# Mutations in an antibody Fv against ThiamineS protein

Target, bacterial ThiamineS protein: MKIEVKLFANFREFLPPESNGYSVFLDVETGTTIGRVLEILKIPESIPMLTLVNGIHRKFQDTMQAGDVLSLFPPVAGG

Starting Fv, numbered sequentially along each chain: VH: QVQLQETGGGLVQPGGSMKISCVTSGFTLSKYFMSWVRQSPGKGLEWVAEIFNKEFGLTTYYAPSVKGRFTVSRDDSQNMVYLQMNNLRAEDTGIYYCAQNPKDGGALEYWGQGTTVTVSS VL: DIVLTQTPLTLPVSPGQRATISCRASQSRGKYSSLLVNWYQQKPGQPPKLLVHANKNLASGVPARFSGSGSGTDFTLTIHPVEPEDFATYYCQQDTYLPYTFGGGTKLEIK

Folding the sequences together gives this model.
Amino acid sequence: MKIEVKLFANFREFLPPESNGYSVFLDVETGTTIGRVLEILKIPESIPMLTLVNGIHRKFQDTMQAGDVLSLFPPVAGG
Amino acid sequence: QVQLQETGGGLVQPGGSMKISCVTSGFTLSKYFMSWVRQSPGKGLEWVAEIFNKEFGLTTYYAPSVKGRFTVSRDDSQNMVYLQMNNLRAEDTGIYYCAQNPKDGGALEYWGQGTTVTVSS
Amino acid sequence: DIVLTQTPLTLPVSPGQRATISCRASQSRGKYSSLLVNWYQQKPGQPPKLLVHANKNLASGVPARFSGSGSGTDFTLTIHPVEPEDFATYYCQQDTYLPYTFGGGTKLEIK
Repeated sequence: MKIEVKLFANFREFLPPESNGYSVFLDVETGTTIGRVLEILKIPESIPMLTLVNGIHRKFQDTMQAGDVLSLFPPVAGG
Repeated sequence: QVQLQETGGGLVQPGGSMKISCVTSGFTLSKYFMSWVRQSPGKGLEWVAEIFNKEFGLTTYYAPSVKGRFTVSRDDSQNMVYLQMNNLRAEDTGIYYCAQNPKDGGALEYWGQGTTVTVSS
Repeated sequence: DIVLTQTPLTLPVSPGQRATISCRASQSRGKYSSLLVNWYQQKPGQPPKLLVHANKNLASGVPARFSGSGSGTDFTLTIHPVEPEDFATYYCQQDTYLPYTFGGGTKLEIK
């Protein structure tokens, strides 16, 4: 199943090399969790973050569905 | 067509406060992130603040030079973005631009004409 | 903070020639990806205008004579051929790490 991951602010450092944009498109197994997506992108769960799926706050153990858009951004400005 | 117009600049003494506004039209403000950028002869272009939309919890980010003194806010129903500036310093002097992020990036596609803030004794 | 250093500060060129503007970032904070850099044009009395976003993508309505390139910490804006309306100041900006930062500008002048 195909999903999109949008990276905001300092999470942009996890974009693949030579990226032309601010999203990562993944083809993942049915039943893949948000936590598993973070593992695939090598994003440590220890970094404070907000996770939205289609505009709704979700938890790392929640599963993704085909066509979902996962957004990652800092809960407080780190600057 | 997208239009951004900053208002409310002027002269203010050090330590004073000022609120500037950005009037928006030609797009649905609630779908976009918005930014403030300032420009001065001494420091050039300097990013000041970014505000996300309601879908993203109205989250805000600030440059270290203004954090704790400036507050960005928005009123999507009135097509307005605001910057409240407190405890102003001489180095805050400059032209303040409101700008629209076209999607999820920091790229600033549309800019207003700017409003001048002068902090002087 | 990521410091962006633009060279040259002033670039004299004649219309029809190639202009090359460099933007170099201070040491990248991350080991995992390069910076994403945007380019803006500014004429006196006007706000900046977006030319290039995310290193190499032309903004809507920007002529093909503009191109962005680079990765890591070294980025370039190229204008070829230079047209009379291109004499302006050009700024790079990184938007990968907070706080977002701009270069000091390069003034493209008629030779």

All structures and binding outcomes here are computed, and none has been measured.

## VL L98R

If VL L98R is built into the starting design, the target is predicted to find it a far looser partner. Leu98, in CDR-L3, lies against target Ala9 and makes a backbone hydrogen bond to target Asn10. The mutant cannot be placed reliably, but a long, charged side chain may fit poorly against the small, nonpolar alanine. The starting sequence remains the working design.

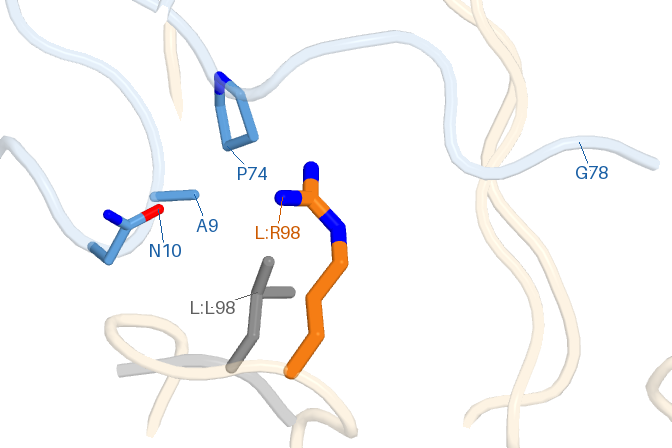
VL L98R with target Ala9, Asn10, Pro74 and Gly78, showing the old side chain in gray, the new one in orange and target residues in blue. The close-ups each come from a single predicted structure, whose polar contacts are dashed; the text follows the consensus of the predictions, so the two can differ.

## VH G106S with VL Y32K and N38A

On this prediction, VH G106S with VL Y32K and N38A would make binding stronger. Ser106 adds a hydroxyl to CDR-H3 that hydrogen-bonds to target Arg12. In CDR-L1, Lys32 gives up the tyrosine's contact with target Phe14 and Ala38 loses a marginal one with target Tyr22, while neighboring Lys31 gains a salt bridge to target Glu13. The new polar contacts may outweigh these losses, although no mutation can be credited alone. All three enter the working design.

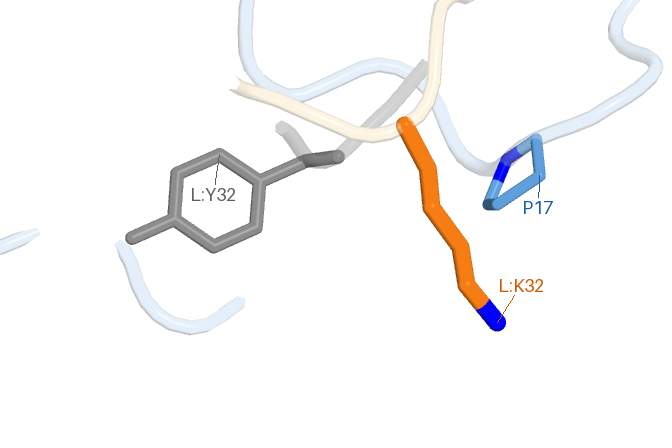
VL Y32K with target Pro17, the old binder superimposed on the new pose.

## VL L36S, N57Q, T96A and Y100N

The modeled complex suggests that VL L36S, N57Q, T96A and Y100N greatly loosen binding relative to the working design, which is kept. Originally, Leu36 (CDR-L1) rests on target Leu15 and Tyr22, and Asn57 (CDR-L2) hydrogen-bonds to the backbone of target Asn20. In CDR-L3, Thr96 meets target Arg12 and Tyr100 grazes target Ala9 and Arg12. The mutant has no dependable pose, possibly because three side chains shrink at once.

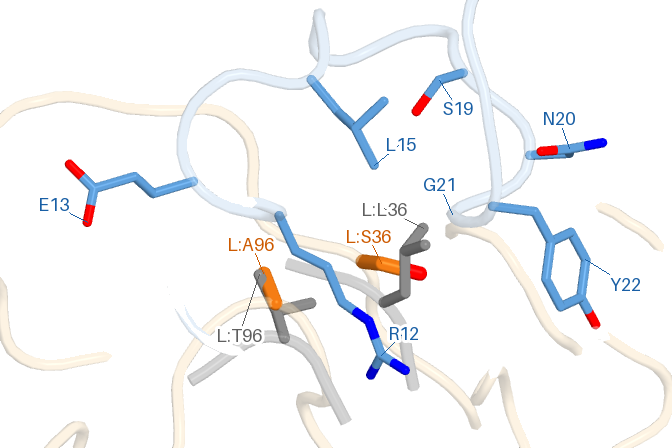
VL L36S and T96A with target Arg12, Glu13, Leu15 and Tyr22.

## VH F52A and L58M with VL N57E and T96I

With VH F52A and L58M and VL N57E and T96I, the target is expected to find the Fv a much looser partner, so none is retained. Alanine removes the CDR-H2 ring that lies against target Phe8 and Phe73, a plausible cost, whereas nearby Leu58 has no stable contact to lose. The VL mutations alter residues contacting target Asn20 and Arg12. The mutant's placement is too uncertain to separate these effects.

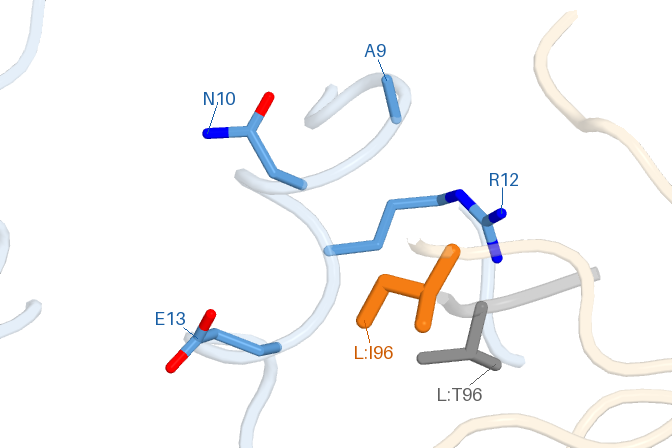
VL T96I with target Ala9, Asn10, Arg12 and Glu13.

## VH F52L with VL K56N and Y100S

VH F52L with VL K56N and Y100S is predicted to make binding far weaker, and the working design stands. Leucine keeps VH position 52 hydrophobic but offers no flat ring to target Phe8 and Phe73. The VL mutations shorten Lys56 (CDR-L2), which contacts target Asn20, and remove the Tyr100 ring. Again no reliable pose emerges, leaving the cause open.

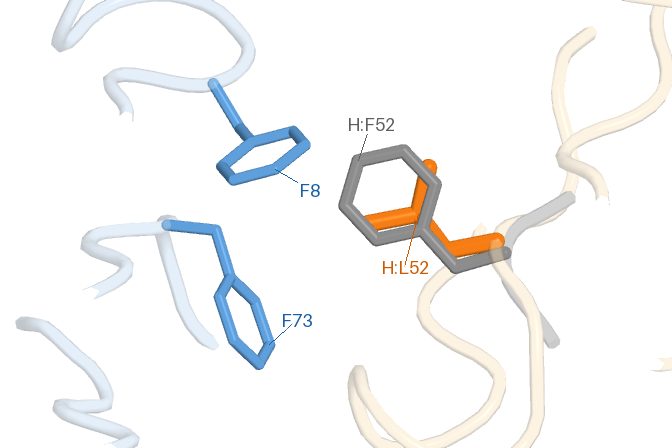
VH F52L with target Phe8 and Phe73, the mutant superimposed on the earlier pose.

## VH F52W

The model suggests that VH F52W alone greatly loosens binding, and it is discarded. Tryptophan keeps the contacts with target Phe8 and Phe73 and reaches target Ala9 and Pro74. Elsewhere, VH Tyr61 leaves target Val76, VL Lys31 loses its salt bridge and VL Leu98 loses its backbone hydrogen bond. The larger ring appears to gain local contact at the expense of the wider fit.

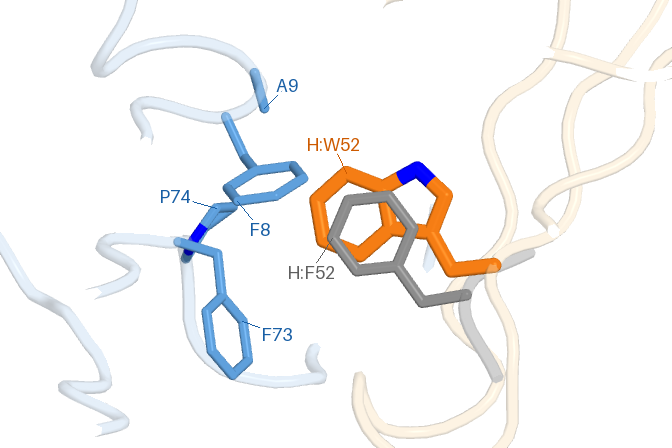
VH F52W with target Phe8, Ala9, Phe73 and Pro74.

## VL L36F

If VL L36F is introduced, the target is predicted to find the Fv a far tighter partner. Leucine contacts target Leu15 and Tyr22, whereas the broader phenylalanine spans target Arg12, Leu15 and Gly21. VL framework His53 now lies against target Tyr22 and hydrogen-bonds to it, and VL Asp95 trades its bond to that tyrosine for a salt bridge with target Arg12. This rearrangement seems to outweigh the loss of the VL Asn57 hydrogen bond and of the contact between VH Phe52 and target Phe8. Phe36 joins the working design.

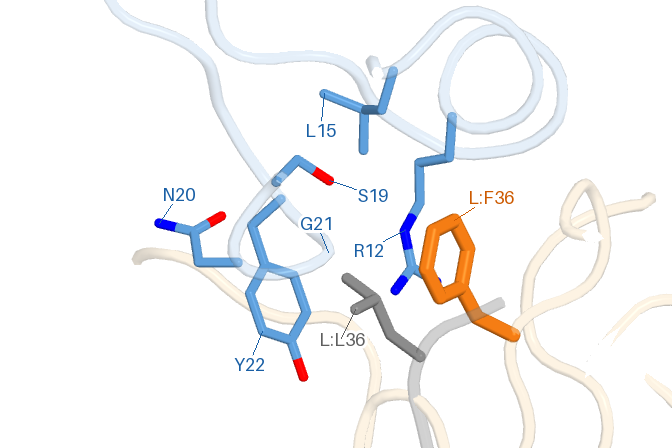
VL L36F with target Arg12, Leu15, Gly21 and Tyr22.

## VH D104F with VL K56N, T96N and L98W

On this prediction, VH D104F with VL K56N, T96N and L98W would make binding much weaker, so the mutant is dropped. Phe104 (CDR-H3) exchanges a salt bridge to target Lys6 for packing against Lys6, Phe8 and Tyr22. In VL, Trp98 contacts target Ala77 instead of Ala9 and Gly79, Asn96 keeps its backbone bond to target Asn10, and position 56 now lacks a stable contact either way. The added rings may be too bulky, but neither is tested separately.

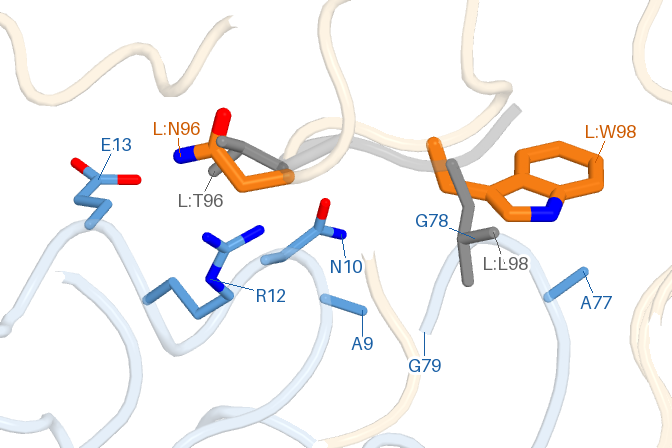
VL T96N and L98W with target Ala9, Asn10, Arg12, Ala77 and Gly79.

## VH F33R with VL F36Y and D95W

The modeled complex suggests that VH F33R with VL F36Y and D95W loosens binding sharply, and the working design is unchanged. Arg33 (CDR-H1) still touches target Phe8 but brings positive charge near target Arg12, just as Trp95 (CDR-L3) removes the salt bridge to that arginine. Tyr36 keeps the phenylalanine's contacts, making electrostatics the likelier cause. The pose shifts, and VL His53 loses its hydrogen bond.

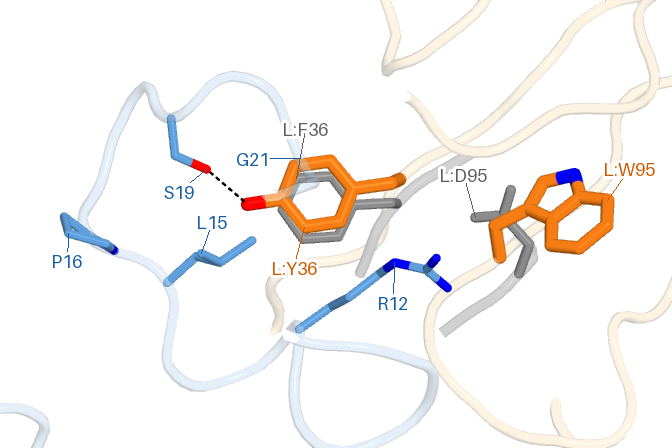
VL F36Y and D95W with target Arg12, Leu15 and Gly21.

## VH G105F with VL R29M, S34R and F36N

Given VH G105F and VL R29M, S34R and F36N, the target is expected to find the Fv a far looser partner. In a shifted pose, Phe105 (CDR-H3) and Asn36 contact target Tyr22, while VL His53 and Ala54 lose it. In CDR-L1, Asn36 abandons target Arg12, Leu15 and Gly21 and bonds to the Asn20 backbone, Arg34 meets target Asn20 instead of Glu13, and position 29 remains disengaged. Losing the Phe36 ring probably contributes. None is carried forward.

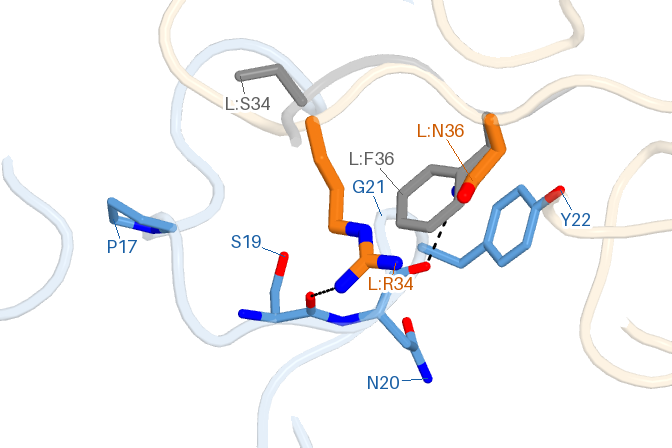
VL F36N and S34R with target Asn20, Gly21 and Tyr22, the old binder superimposed on the new pose.

## VH F56Y and D104V with VL H53M

On this prediction, VH F56Y and D104V with VL H53M would leave binding about the same. Tyr56 (CDR-H2) preserves packing against target Phe8, Leu52, Ser71 and Phe73 and adds a hydrogen bond to Ser71. Val104 touches target Tyr22 but forfeits the Lys6 salt bridge, and Met53 loses histidine's hydrogen bond to target Tyr22. Gains and losses may cancel, and the working design is kept.

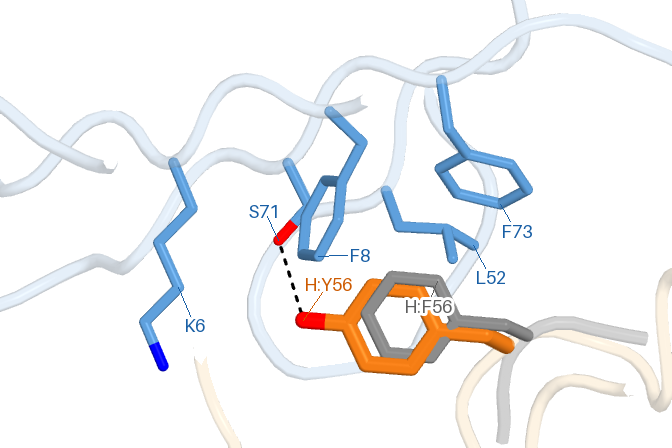
VH F56Y with target Phe8, Leu52, Ser71 and Phe73.

## VH F56Y with VL S34R, N57F and Y100F

The model suggests that VH F56Y with VL S34R, N57F and Y100F tightens binding relative to the working design. Tyr56 again bonds to target Ser71. Arg34, now alongside Phe36, lies against target Glu13 and Leu15 and donates hydrogen bonds to the backbone of Leu15 and Pro16, beyond serine's reach. Phe57 and Phe100 turn glancing contacts with target Asn20 and Ala9, respectively, into packing. All four are adopted, with their individual contributions unresolved.

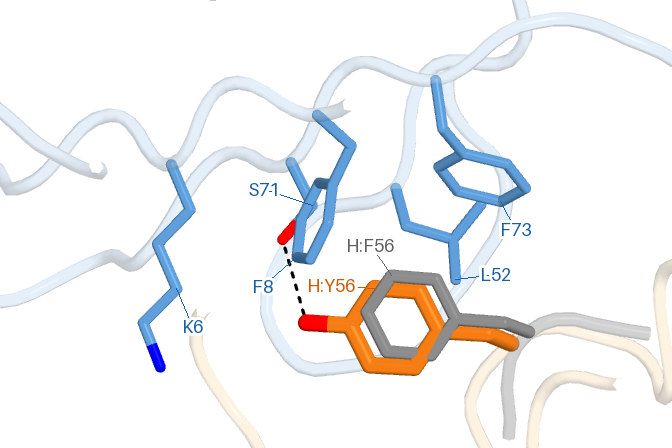
VH F56Y with target Lys6, Phe8, Leu52, Ser71 and Phe73.

## VH G105R with VL R34Y, F36I and F57L

If VH G105R and VL R34Y, F36I and F57L are introduced, the predicted result is a far looser partner, and they are not kept. Tyr34 touches target Leu15 without arginine's hydrogen bonds, Ile36 retains only target Gly21, and Leu57 loses target Asn20. Arg105 merely grazes target Arg12 and Tyr22. The thinning of VL contacts probably explains the decline.

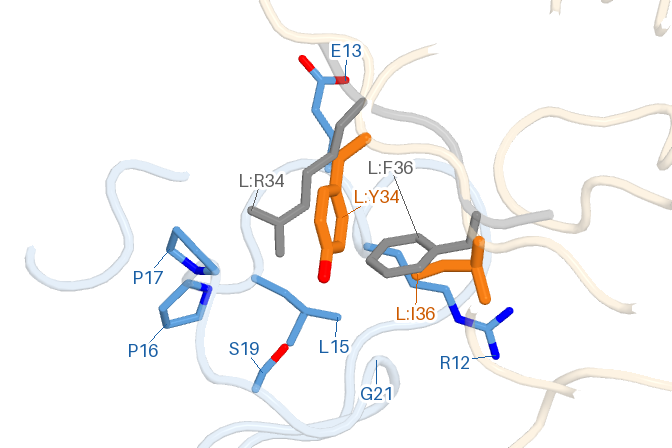
VL R34Y and F36I with target Arg12, Glu13, Leu15, Pro16 and Gly21.

## VH G105E with VL R34S and Y97K

VH G105E with VL R34S and Y97K is computed to make binding much weaker, leaving the working design in place. Ser34 is too short to keep arginine's backbone bonds. Lys97 (CDR-L3) forms a salt bridge with target Glu13, replacing tyrosine's hydrogen bond to it and packing against target Asn10. Glu105 contacts target Tyr22, which VH Asp104 loses. The new ion pair apparently cannot offset the losses.

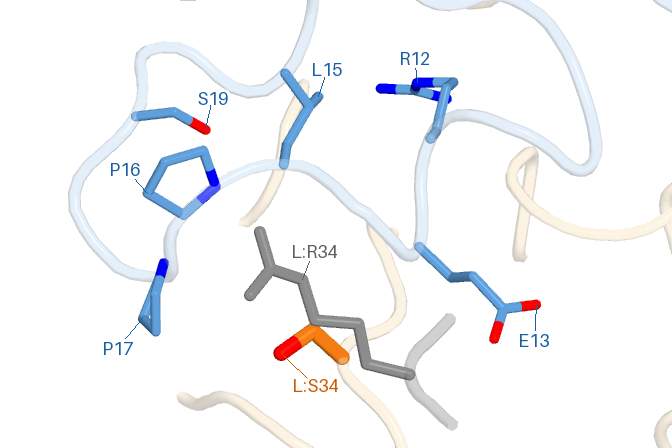
VL R34S with target Glu13, Leu15 and Pro16.

## VH E55V with VL F57Y, Y97K and F100K

The modeled complex suggests that VH E55V with VL F57Y, Y97K and F100K loosens binding, so this mutant is also set aside. Lys97 again pairs with target Glu13, and Tyr57 preserves the contact with target Asn20. However, Lys100 leaves target Ala9, Val55 (CDR-H2) has less contact with target Gly55, and VH Thr59 loses target Phe73. Reduced packing is a plausible cause.

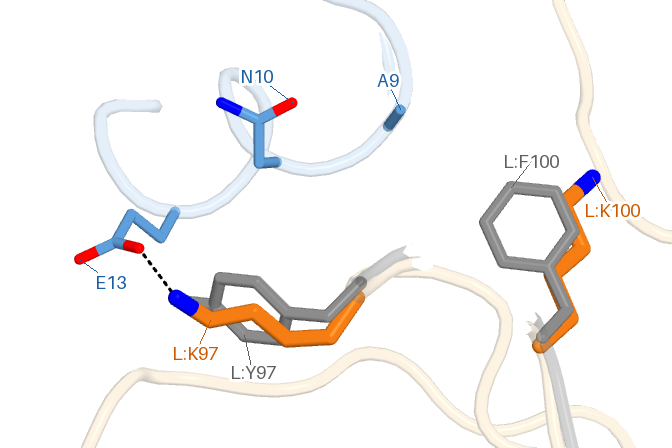
VL Y97K and F100K with target Ala9, Asn10 and Glu13.

## VH T59R with VL F36W, Y97E and F100I

With VH T59R and VL F36W, Y97E and F100I, the target is predicted to find the Fv a much looser partner, and none is adopted. Arg59 (CDR-H2) trades target Val76 for Leu50 and Pro75, and Trp36 adds target Pro17 and a bond to the Arg12 backbone. Yet Glu97 puts negative charge beside target Glu13, Ile100 loses target Ala9, and VL Arg34 loses its bond to target Pro16. Repulsion and these losses may outweigh the added contacts.

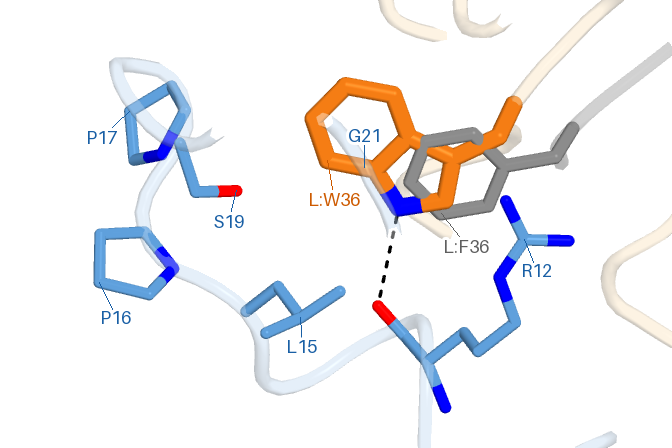
VL F36W with target Arg12, Leu15, Pro17 and Gly21.

## VH F33I and G105Q with VL R34L and F100K

On this prediction, VH F33I and G105Q with VL R34L and F100K would make binding far weaker. Ile33 only skims target Phe8, Leu34 cannot hydrogen-bond through its side chain, and Lys100 again loses target Ala9. Gln105 takes over target Tyr22 from VH Asp104, and VH Tyr56 loses its bond to target Ser71. These scattered losses probably add up, and the working design stands.

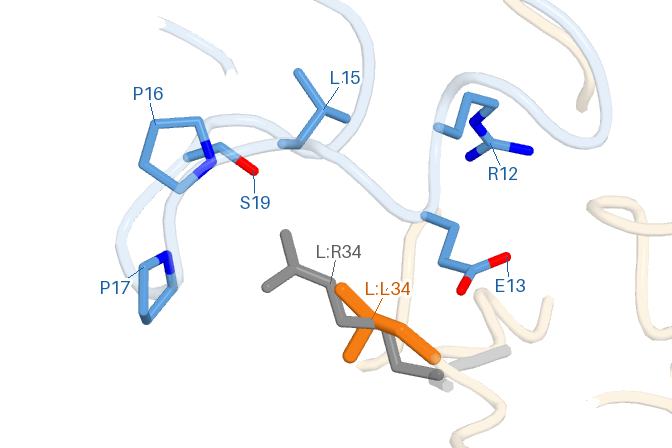
VL R34L with target Glu13, Leu15 and Pro16.

## The best design and what the target favors

The best design carries VH F56Y and G106S and VL Y32K, S34R, L36F, N38A, N57F and Y100F. It has a confidently modeled interface and is predicted to bind far more tightly than the starting Fv.

Sequence: VH: QVQLQETGGGLVQPGGSMKISCVTSGFTLSKYFMSWVRQSPGKGLEWVAEIFNKEYGLTTYYAPSVKGRFTVSRDDSQNMVYLQMNNLRAEDTGIYYCAQNPKDGSALEYWGQGTTVTVSS VL: DIVLTQTPLTLPVSPGQRATISCRASQSRGKKSRLFVAWYQQKPGQPPKLLVHANKFLASGVPARFSGSGSGTDFTLTIHPVEPEDFATYYCQQDTYLPFTFGGGTKLEIK

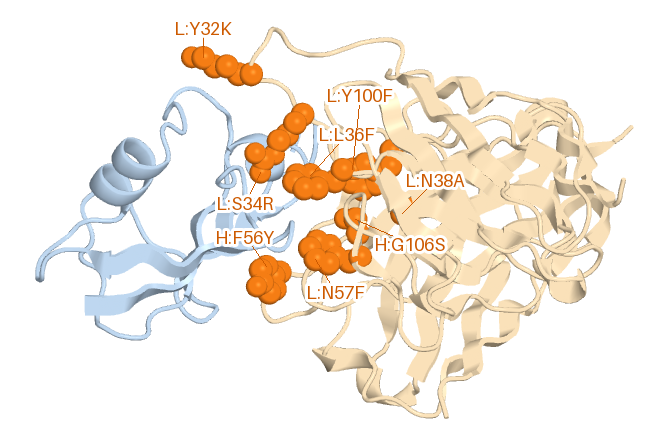
The whole final complex, with the target in pale blue, the binder in pale orange and side chains that differ from the start as orange spheres.

The predictions favor aromatic VH residues over the target's hydrophobic patch of Phe8, Leu52 and Phe73: phenylalanine at 33 and 52, and tyrosine at 56, whose hydroxyl reaches target Ser71. VH Tyr61 holds the backbone of target Pro74.

In VL, the clearest preference is Phe36 against target Arg12, Leu15 and Gly21, the only gain traced to a single mutation. Evidence from combined mutants also favors Arg34 for backbone hydrogen bonds when Phe36 is present, Asp95 opposite target Arg12, Tyr97 beside target Asn10 and Glu13, and rings at 57 and 100 against target Asn20 and Ala9. VH Asp104 and VL His53 supply polar contacts to target Lys6 and Tyr22, but appear replaceable in at least one combination.

The predictions disfavor tryptophan at VH 52 and arginine at VL 98, each tested alone. Less directly, they argue against shrinking VH Phe52 or VL Phe36, replacing VH Gly105, and placing like charges beside target Arg12 or Glu13. An added contact tends to be favored only when the surrounding fit survives.